Q: The target is an excisionase family DNA binding domain-containing protein from Bacillota: MQSKIEMPLEHKPILTIREASFYTGISEKKLIEITNLYACPFVLWMGNRRFIKRKAFEKFIQTSEFKGGADDEQIE

The starting nanobody, numbered sequentially along its chain, is: QVQLQESGGGLVQAGGSLRLSCAVSGITVSRHWNYWYRQAPGKQRELVAIIVSEEGTIYADSAKGRFTISRDNTKNTVYLQMDNLKPEDTAVYYCNAYNRRGDYWGQGTQVTVSS

All structures and binding outcomes here come from computation, not measurement.

With Y98F in CDR3, is the nanobody predicted to hold onto the target as well as before?

A: No, far less well. The binder's Tyr98 lies against the target's Ile26, Lys30 and Phe66 and hydrogen-bonds to the backbone of Ser27. Phenylalanine keeps the ring but lacks the hydroxyl, and the mutant cannot be placed reliably on the target. That suggests this site needs a polar group. The starting design remains the baseline.

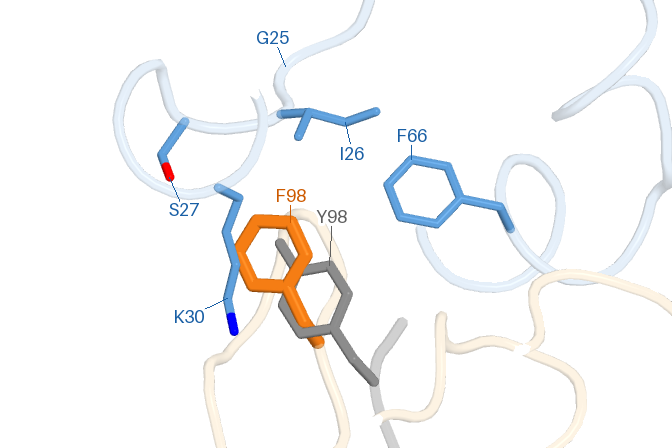
Y98F beside the target's Ile26, Ser27, Lys30 and Phe66, with the old side chain gray, the new one orange and target residues blue. These views use one predicted model apiece and draw its polar contacts as dashes; some don't hold up in repeat predictions, and the text doesn't count them.

Q: Does the mutant with T28L in CDR1 and G56S in CDR2 clear the bar set by the baseline?

A: It is predicted to match it. Neither original residue has a steady target contact. Leu28 reaches the target's Ile75 and Ser56 grazes its Phe60, but these additions seem to count for little, and neither is kept.

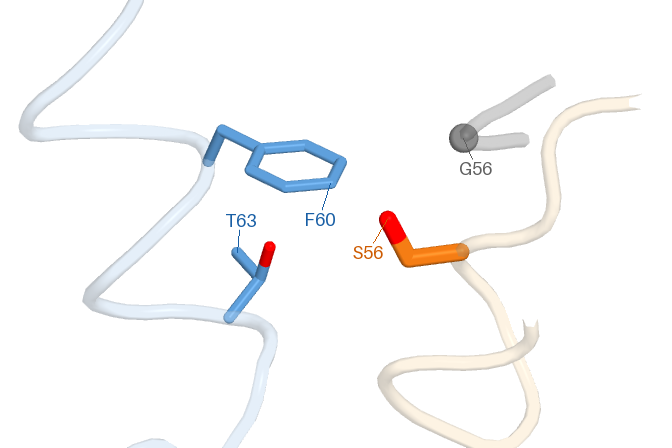
G56S near the target's Phe60 and Thr63.

Q: Should G56S alone bind worse than the baseline?

A: No, it should bind about the same. The small serine again only brushes the target's Phe60, apparently fitting without adding grip. The baseline stays.

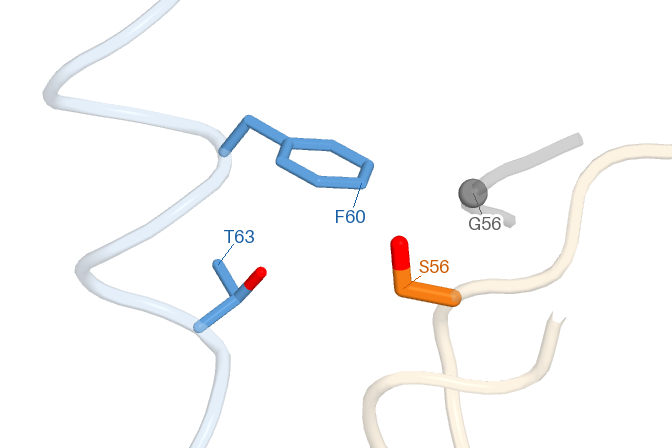
G56S on its own, with the target's Phe60 and Thr63.

Q: What happens to binding with Y98Q and R100K, both in CDR3?

A: It is predicted to rise sharply. Gln98 gives up tyrosine's contact with the target's Phe66 but keeps Ile26, Lys30 and the bond to the Ser27 backbone, and adds a hydrogen bond to the Ser27 side chain. An amide can both donate and accept, which may suit this spot. Lys100 stays against the target's Gly25 and trades Phe66 for Gly68, bonding to its backbone.

Nearby, the binder's Tyr35 and Leu47 gain contact with the target's Ile34, while its Tyr37 rests against Lys30 instead of hydrogen-bonding to it. This mutant alone cannot apportion the credit. Both substitutions enter the baseline.

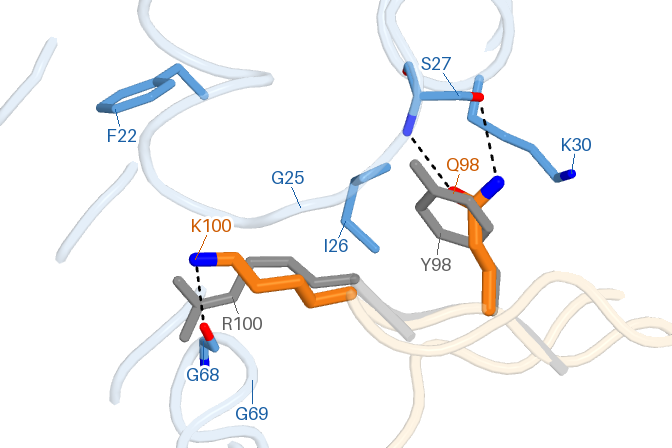
Y98Q and R100K near the target's Gly25, Ile26, Ser27, Lys30 and Gly68, with the old binder laid onto the new pose.

Q: Do G26R and S30L in CDR1 damage the interface?

A: No, binding likely holds. Arg26 makes a backbone-to-backbone hydrogen bond with the target's Ile75, where glycine had no steady partner. Leu30 loses serine's hydrogen bond to the target's Glu65, and the binder's Lys100 loses its packing against Gly68. Gains and losses may cancel, or all may be minor. Neither substitution is kept.

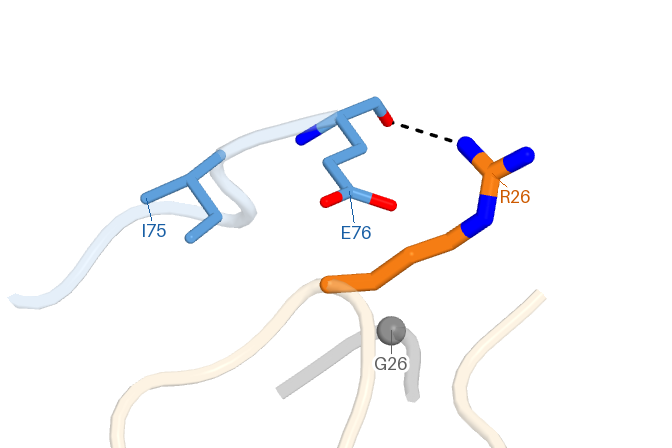
G26R near the target's Ile75 and Glu76.

Q: Is D103Y, in CDR3, predicted to bind more strongly?

A: No, it appears to bind much more weakly. The binder's Asp103 forms a salt bridge with the target's Lys30. Tyrosine removes the negative charge and adds bulk, and no dependable binding arrangement emerges. The charge pair is probably an anchor, so Asp103 stays.

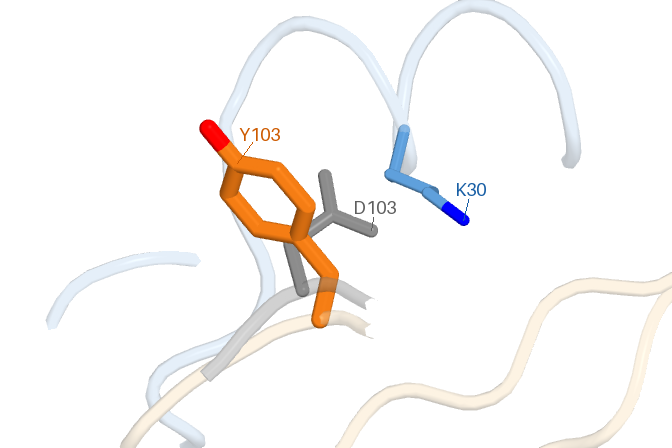
D103Y beside the target's Lys30.

Q: With K100R, which restores the original arginine, is the binder expected to hold on as well as before?

A: Yes, and even better. Arg100 keeps the contact with the target's Gly25 and leaves Gly68 to hydrogen-bond with the backbones of Phe22 and Tyr23. These lie at the end of a helix, where exposed carbonyls plausibly suit arginine's broad array of donors.

This becomes the baseline. It differs from the start only by Y98Q, so the glutamine accounts for the earlier predicted gain.

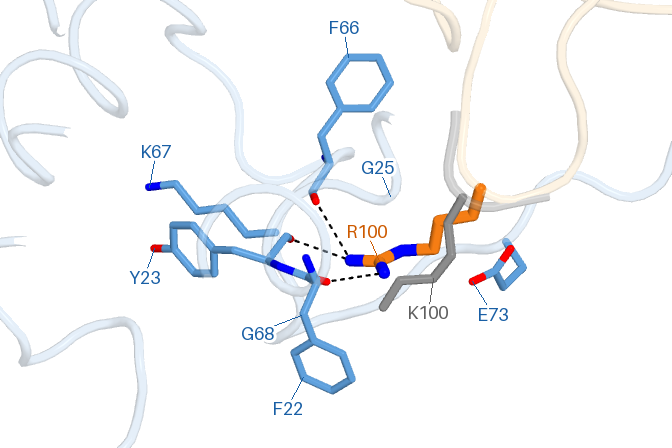
K100R among the target's Phe22, Tyr23, Gly25 and Gly68.

Q: Does the mutant with G56H and R100F at least equal the baseline?

A: No, it is predicted to fall far short. His56 presses against the target's Phe60, which glycine only skimmed. Phe100 touches the target's Gly25 and Gly69, but its ring cannot replace arginine's hydrogen bonds to Phe22 and Tyr23. The binder's Trp33 also loses Leu31 and Phe57, and its Ile58 loses Cys40. The missing hydrogen bonds are a plausible cause, though histidine may contribute. Both are dropped.

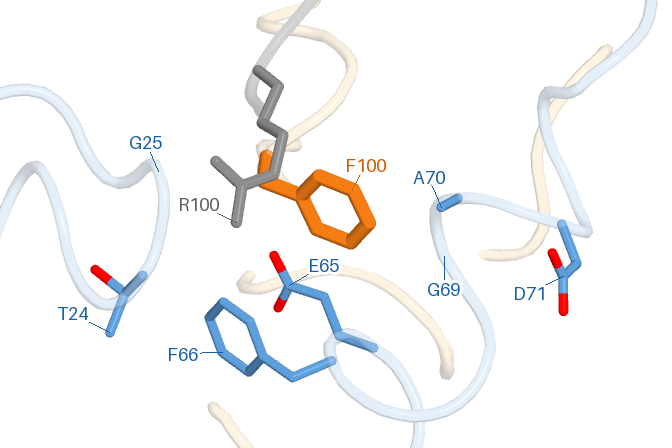
R100F near the target's Thr24, Gly25 and Gly69.

Q: Should T57Y, in CDR2, bind worse than the baseline?

A: No, it should be about level. Threonine and tyrosine alike make only glancing contact with the target's Phe60, so the larger ring seems to find nothing useful to do. Thr57 stays.

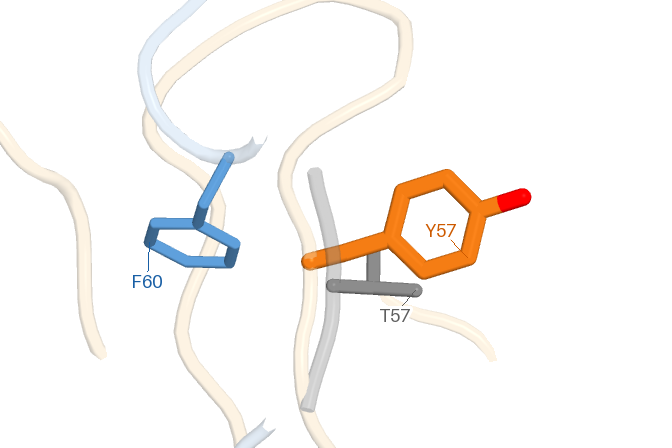
T57Y near the target's Phe60.

Q: What happens to binding when G56S is paired with I58L in CDR2?

A: It likely goes up. Ser56 now sits against the target's Phe60 and hydrogen-bonds to its backbone. Leu58 keeps isoleucine's contacts with the target's Leu37, Cys40, Pro41 and Phe60, losing Ala39. The target's Tyr38 gains a backbone-to-backbone bond with the binder's Tyr59 and contacts with its Asp61 and Lys64.

Leucine's different branching may let this stretch settle closer. G56S alone was neutral on an earlier baseline, but I58L has no separate test, so the gain belongs to the pair. Both are carried forward.

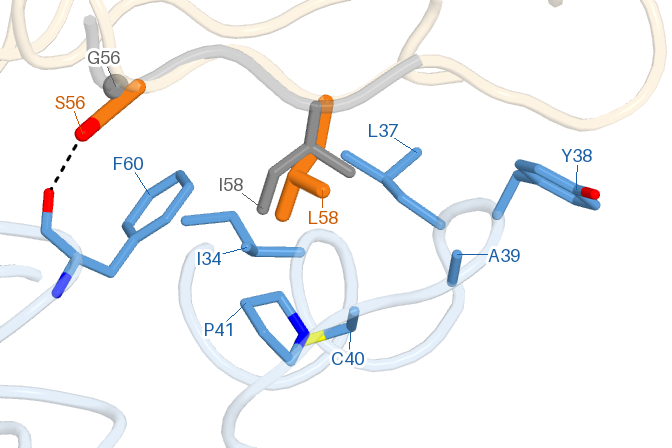
I58L and G56S beside the target's Leu37, Tyr38, Cys40, Pro41 and Phe60.

Q: Do T28L and Q98Y together harm the interface?

A: Yes, predicted binding suffers badly. In this baseline, the binder's Thr28 has a backbone hydrogen bond to the target's Glu73, which Leu28 lacks. Tyr98 regains the target's Phe66 but loses the bond to the Ser27 side chain. The binder's Trp33 loses Leu31 and Phe57, and its Tyr37 returns to hydrogen-bonding with Lys30. Given the earlier advantage of glutamine, Q98Y is the likelier cause, though T28L may add to it. Neither is kept.

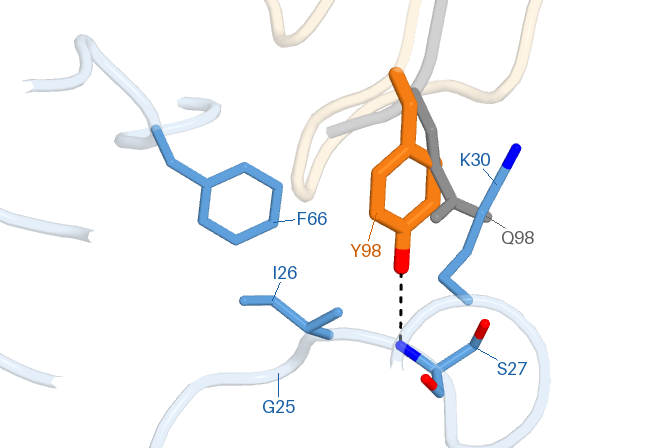
Q98Y beside the target's Ile26, Ser27, Lys30 and Phe66.

Q: Is S56E predicted to bind more strongly?

A: No, it appears to bind more weakly. Glu56 still touches the target's Phe60 but loses the backbone hydrogen bond, perhaps because it is longer and has no hydroxyl to donate one. The binder's Trp33 gains Phe60 while losing Leu31 and Phe57, and its Tyr37 slips off Lys30. New contacts from Arg100 to the target's Thr24 and Phe66 evidently do not compensate. Ser56 stays.

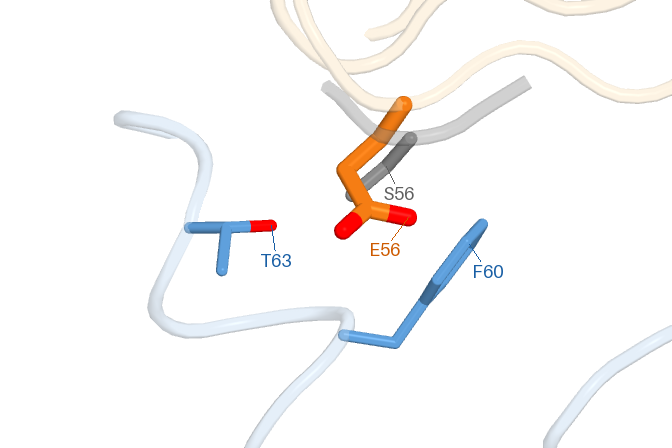
S56E near the target's Phe60 and Thr63.

Q: With G26N in CDR1 and E55S in CDR2, is the hold on the target expected to be as good?

A: Yes, just as good. Asn26 merely brushes the target's Ile75. Ser55 hydrogen-bonds to the target's Gln62, whereas glutamate only grazed Thr63. A bond at the rim may gain little over one to water. The baseline is unchanged.

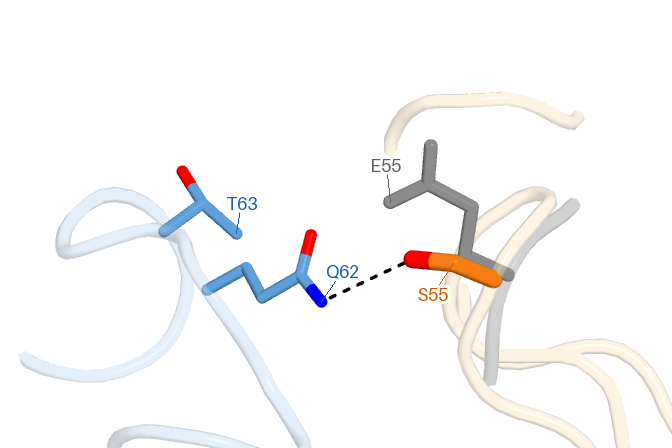
E55S near the target's Gln62 and Thr63.

Q: Does the mutant with S53N in CDR2 and N99T in CDR3 measure up to the baseline?

A: No, it is predicted to fall short. Asn53 preserves serine's contact and hydrogen bond with the target's Thr63. Thr99 loses asparagine's faint contacts with the target's Gly25, Ile26, Gly69 and Ala70. The binder's Gln98 also loses Ile26, its Trp33 loses Leu31, and its Tyr37 swaps packing for a hydrogen bond at Lys30. A branched threonine might shift CDR3, but the contacts do not single out either substitution. Both are dropped.

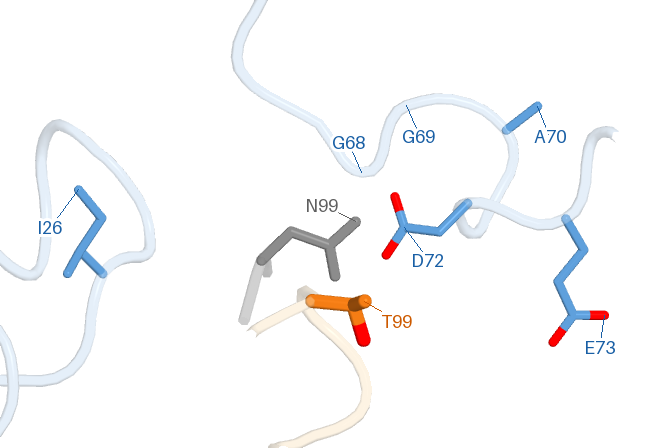
N99T near the target's Ile26, Gly69 and Ala70.

Q: Should Y35N in CDR1 with Y59F in CDR2 bind worse than the baseline?

A: Yes, it should bind worse. The binder's Tyr35 lies against the target's Lys30 and Ile34, and the smaller asparagine replaces that coverage with a hydrogen bond to Lys30. Phe59 keeps the backbone bond to the target's Tyr38, which needs no hydroxyl. The binder's Trp33 again loses Leu31 and Phe57, and its Tyr37 makes the same swap at Lys30. Losing the ring at 35 is the likelier cause, although it is not isolated. Neither is kept.

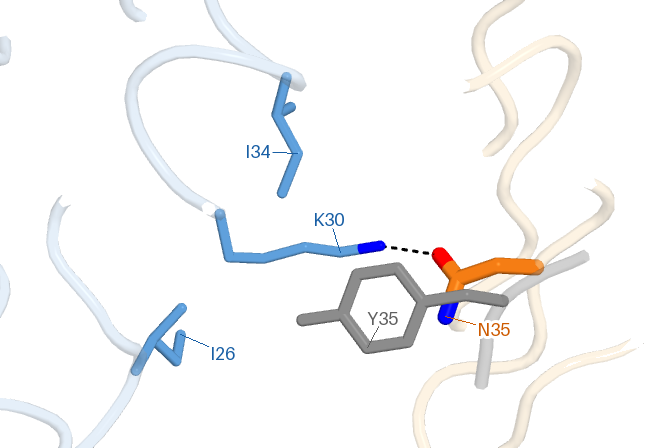
Y35N beside the target's Ile26, Lys30 and Ile34.

Q: What happens to binding with G26H and H32K in CDR1?

A: It likely goes down. His26 gains contact with the target's Glu76. Lys32 trades histidine's light touch on the target's Glu73 for equally light ones on Glu65, Asp71 and Asp72, forming no salt bridge. The binder's Arg100 gains a bond to the Thr24 backbone, but its Trp33 loses Leu31, its Gln98 loses Ile26, and its Tyr37 again trades packing for a bond to Lys30. Why these substitutions loosen the central packing is unclear. The baseline stays.

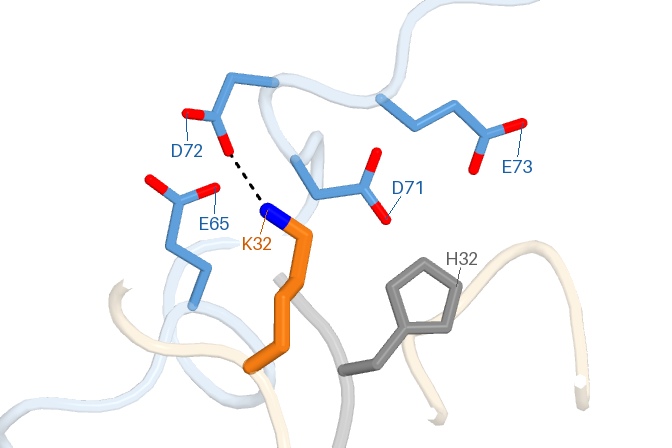
H32K near the target's Glu65, Asp71, Asp72 and Glu73.

Q: Which design is best overall?

A: The one carrying G56S, I58L and Y98Q, which is predicted with a confident interface and far better binding than the start: QVQLQESGGGLVQAGGSLRLSCAVSGITVSRHWNYWYRQAPGKQRELVAIIVSEESTLYADSAKGRFTISRDNTKNTVYLQMDNLKPEDTAVYYCNAQNRRGDYWGQGTQVTVSS

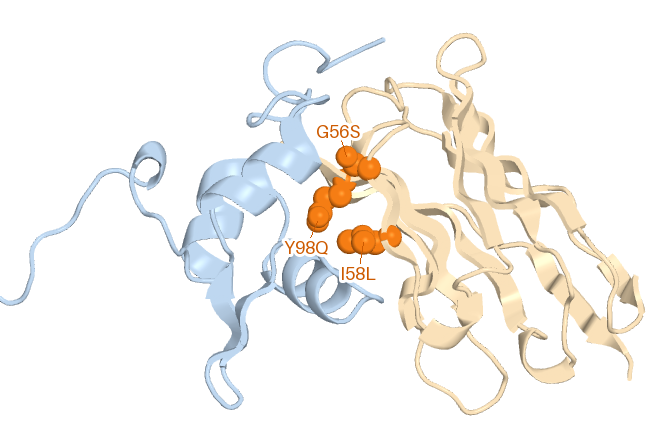
The whole final complex, with the target pale blue, the binder pale orange and the side chains that differ from the start as orange spheres.

Q: What does this target want from a binder?

A: The predictions favor polar partners around the target's Ser27 and Lys30: glutamine at binder position 98 and aspartate at 103, with Asn96 also bonding to Lys30. Arginine at 100 suits the backbone of the target's Phe22 and Tyr23 better than lysine.

They also favor close hydrophobic packing. The binder's Trp33 covers the target's Ile26, Leu31, Ile34, Phe57 and Ile61, and weaker mutants repeatedly lose part of this. The binder's Tyr35 and Tyr37 rest against Lys30. In CDR2, a small hydrogen-bond donor at 56 paired with leucine at 58 suits the target's patch around Leu37, Pro41 and Phe60.

The predictions argue against aromatic rings at 98 and 103, glutamate at 56 and, less certainly, phenylalanine at 100 or a small residue at 35. Extra contacts from binder positions 26, 28 and 55, or a larger side chain at 57, bring no predicted gain in the mutants tried.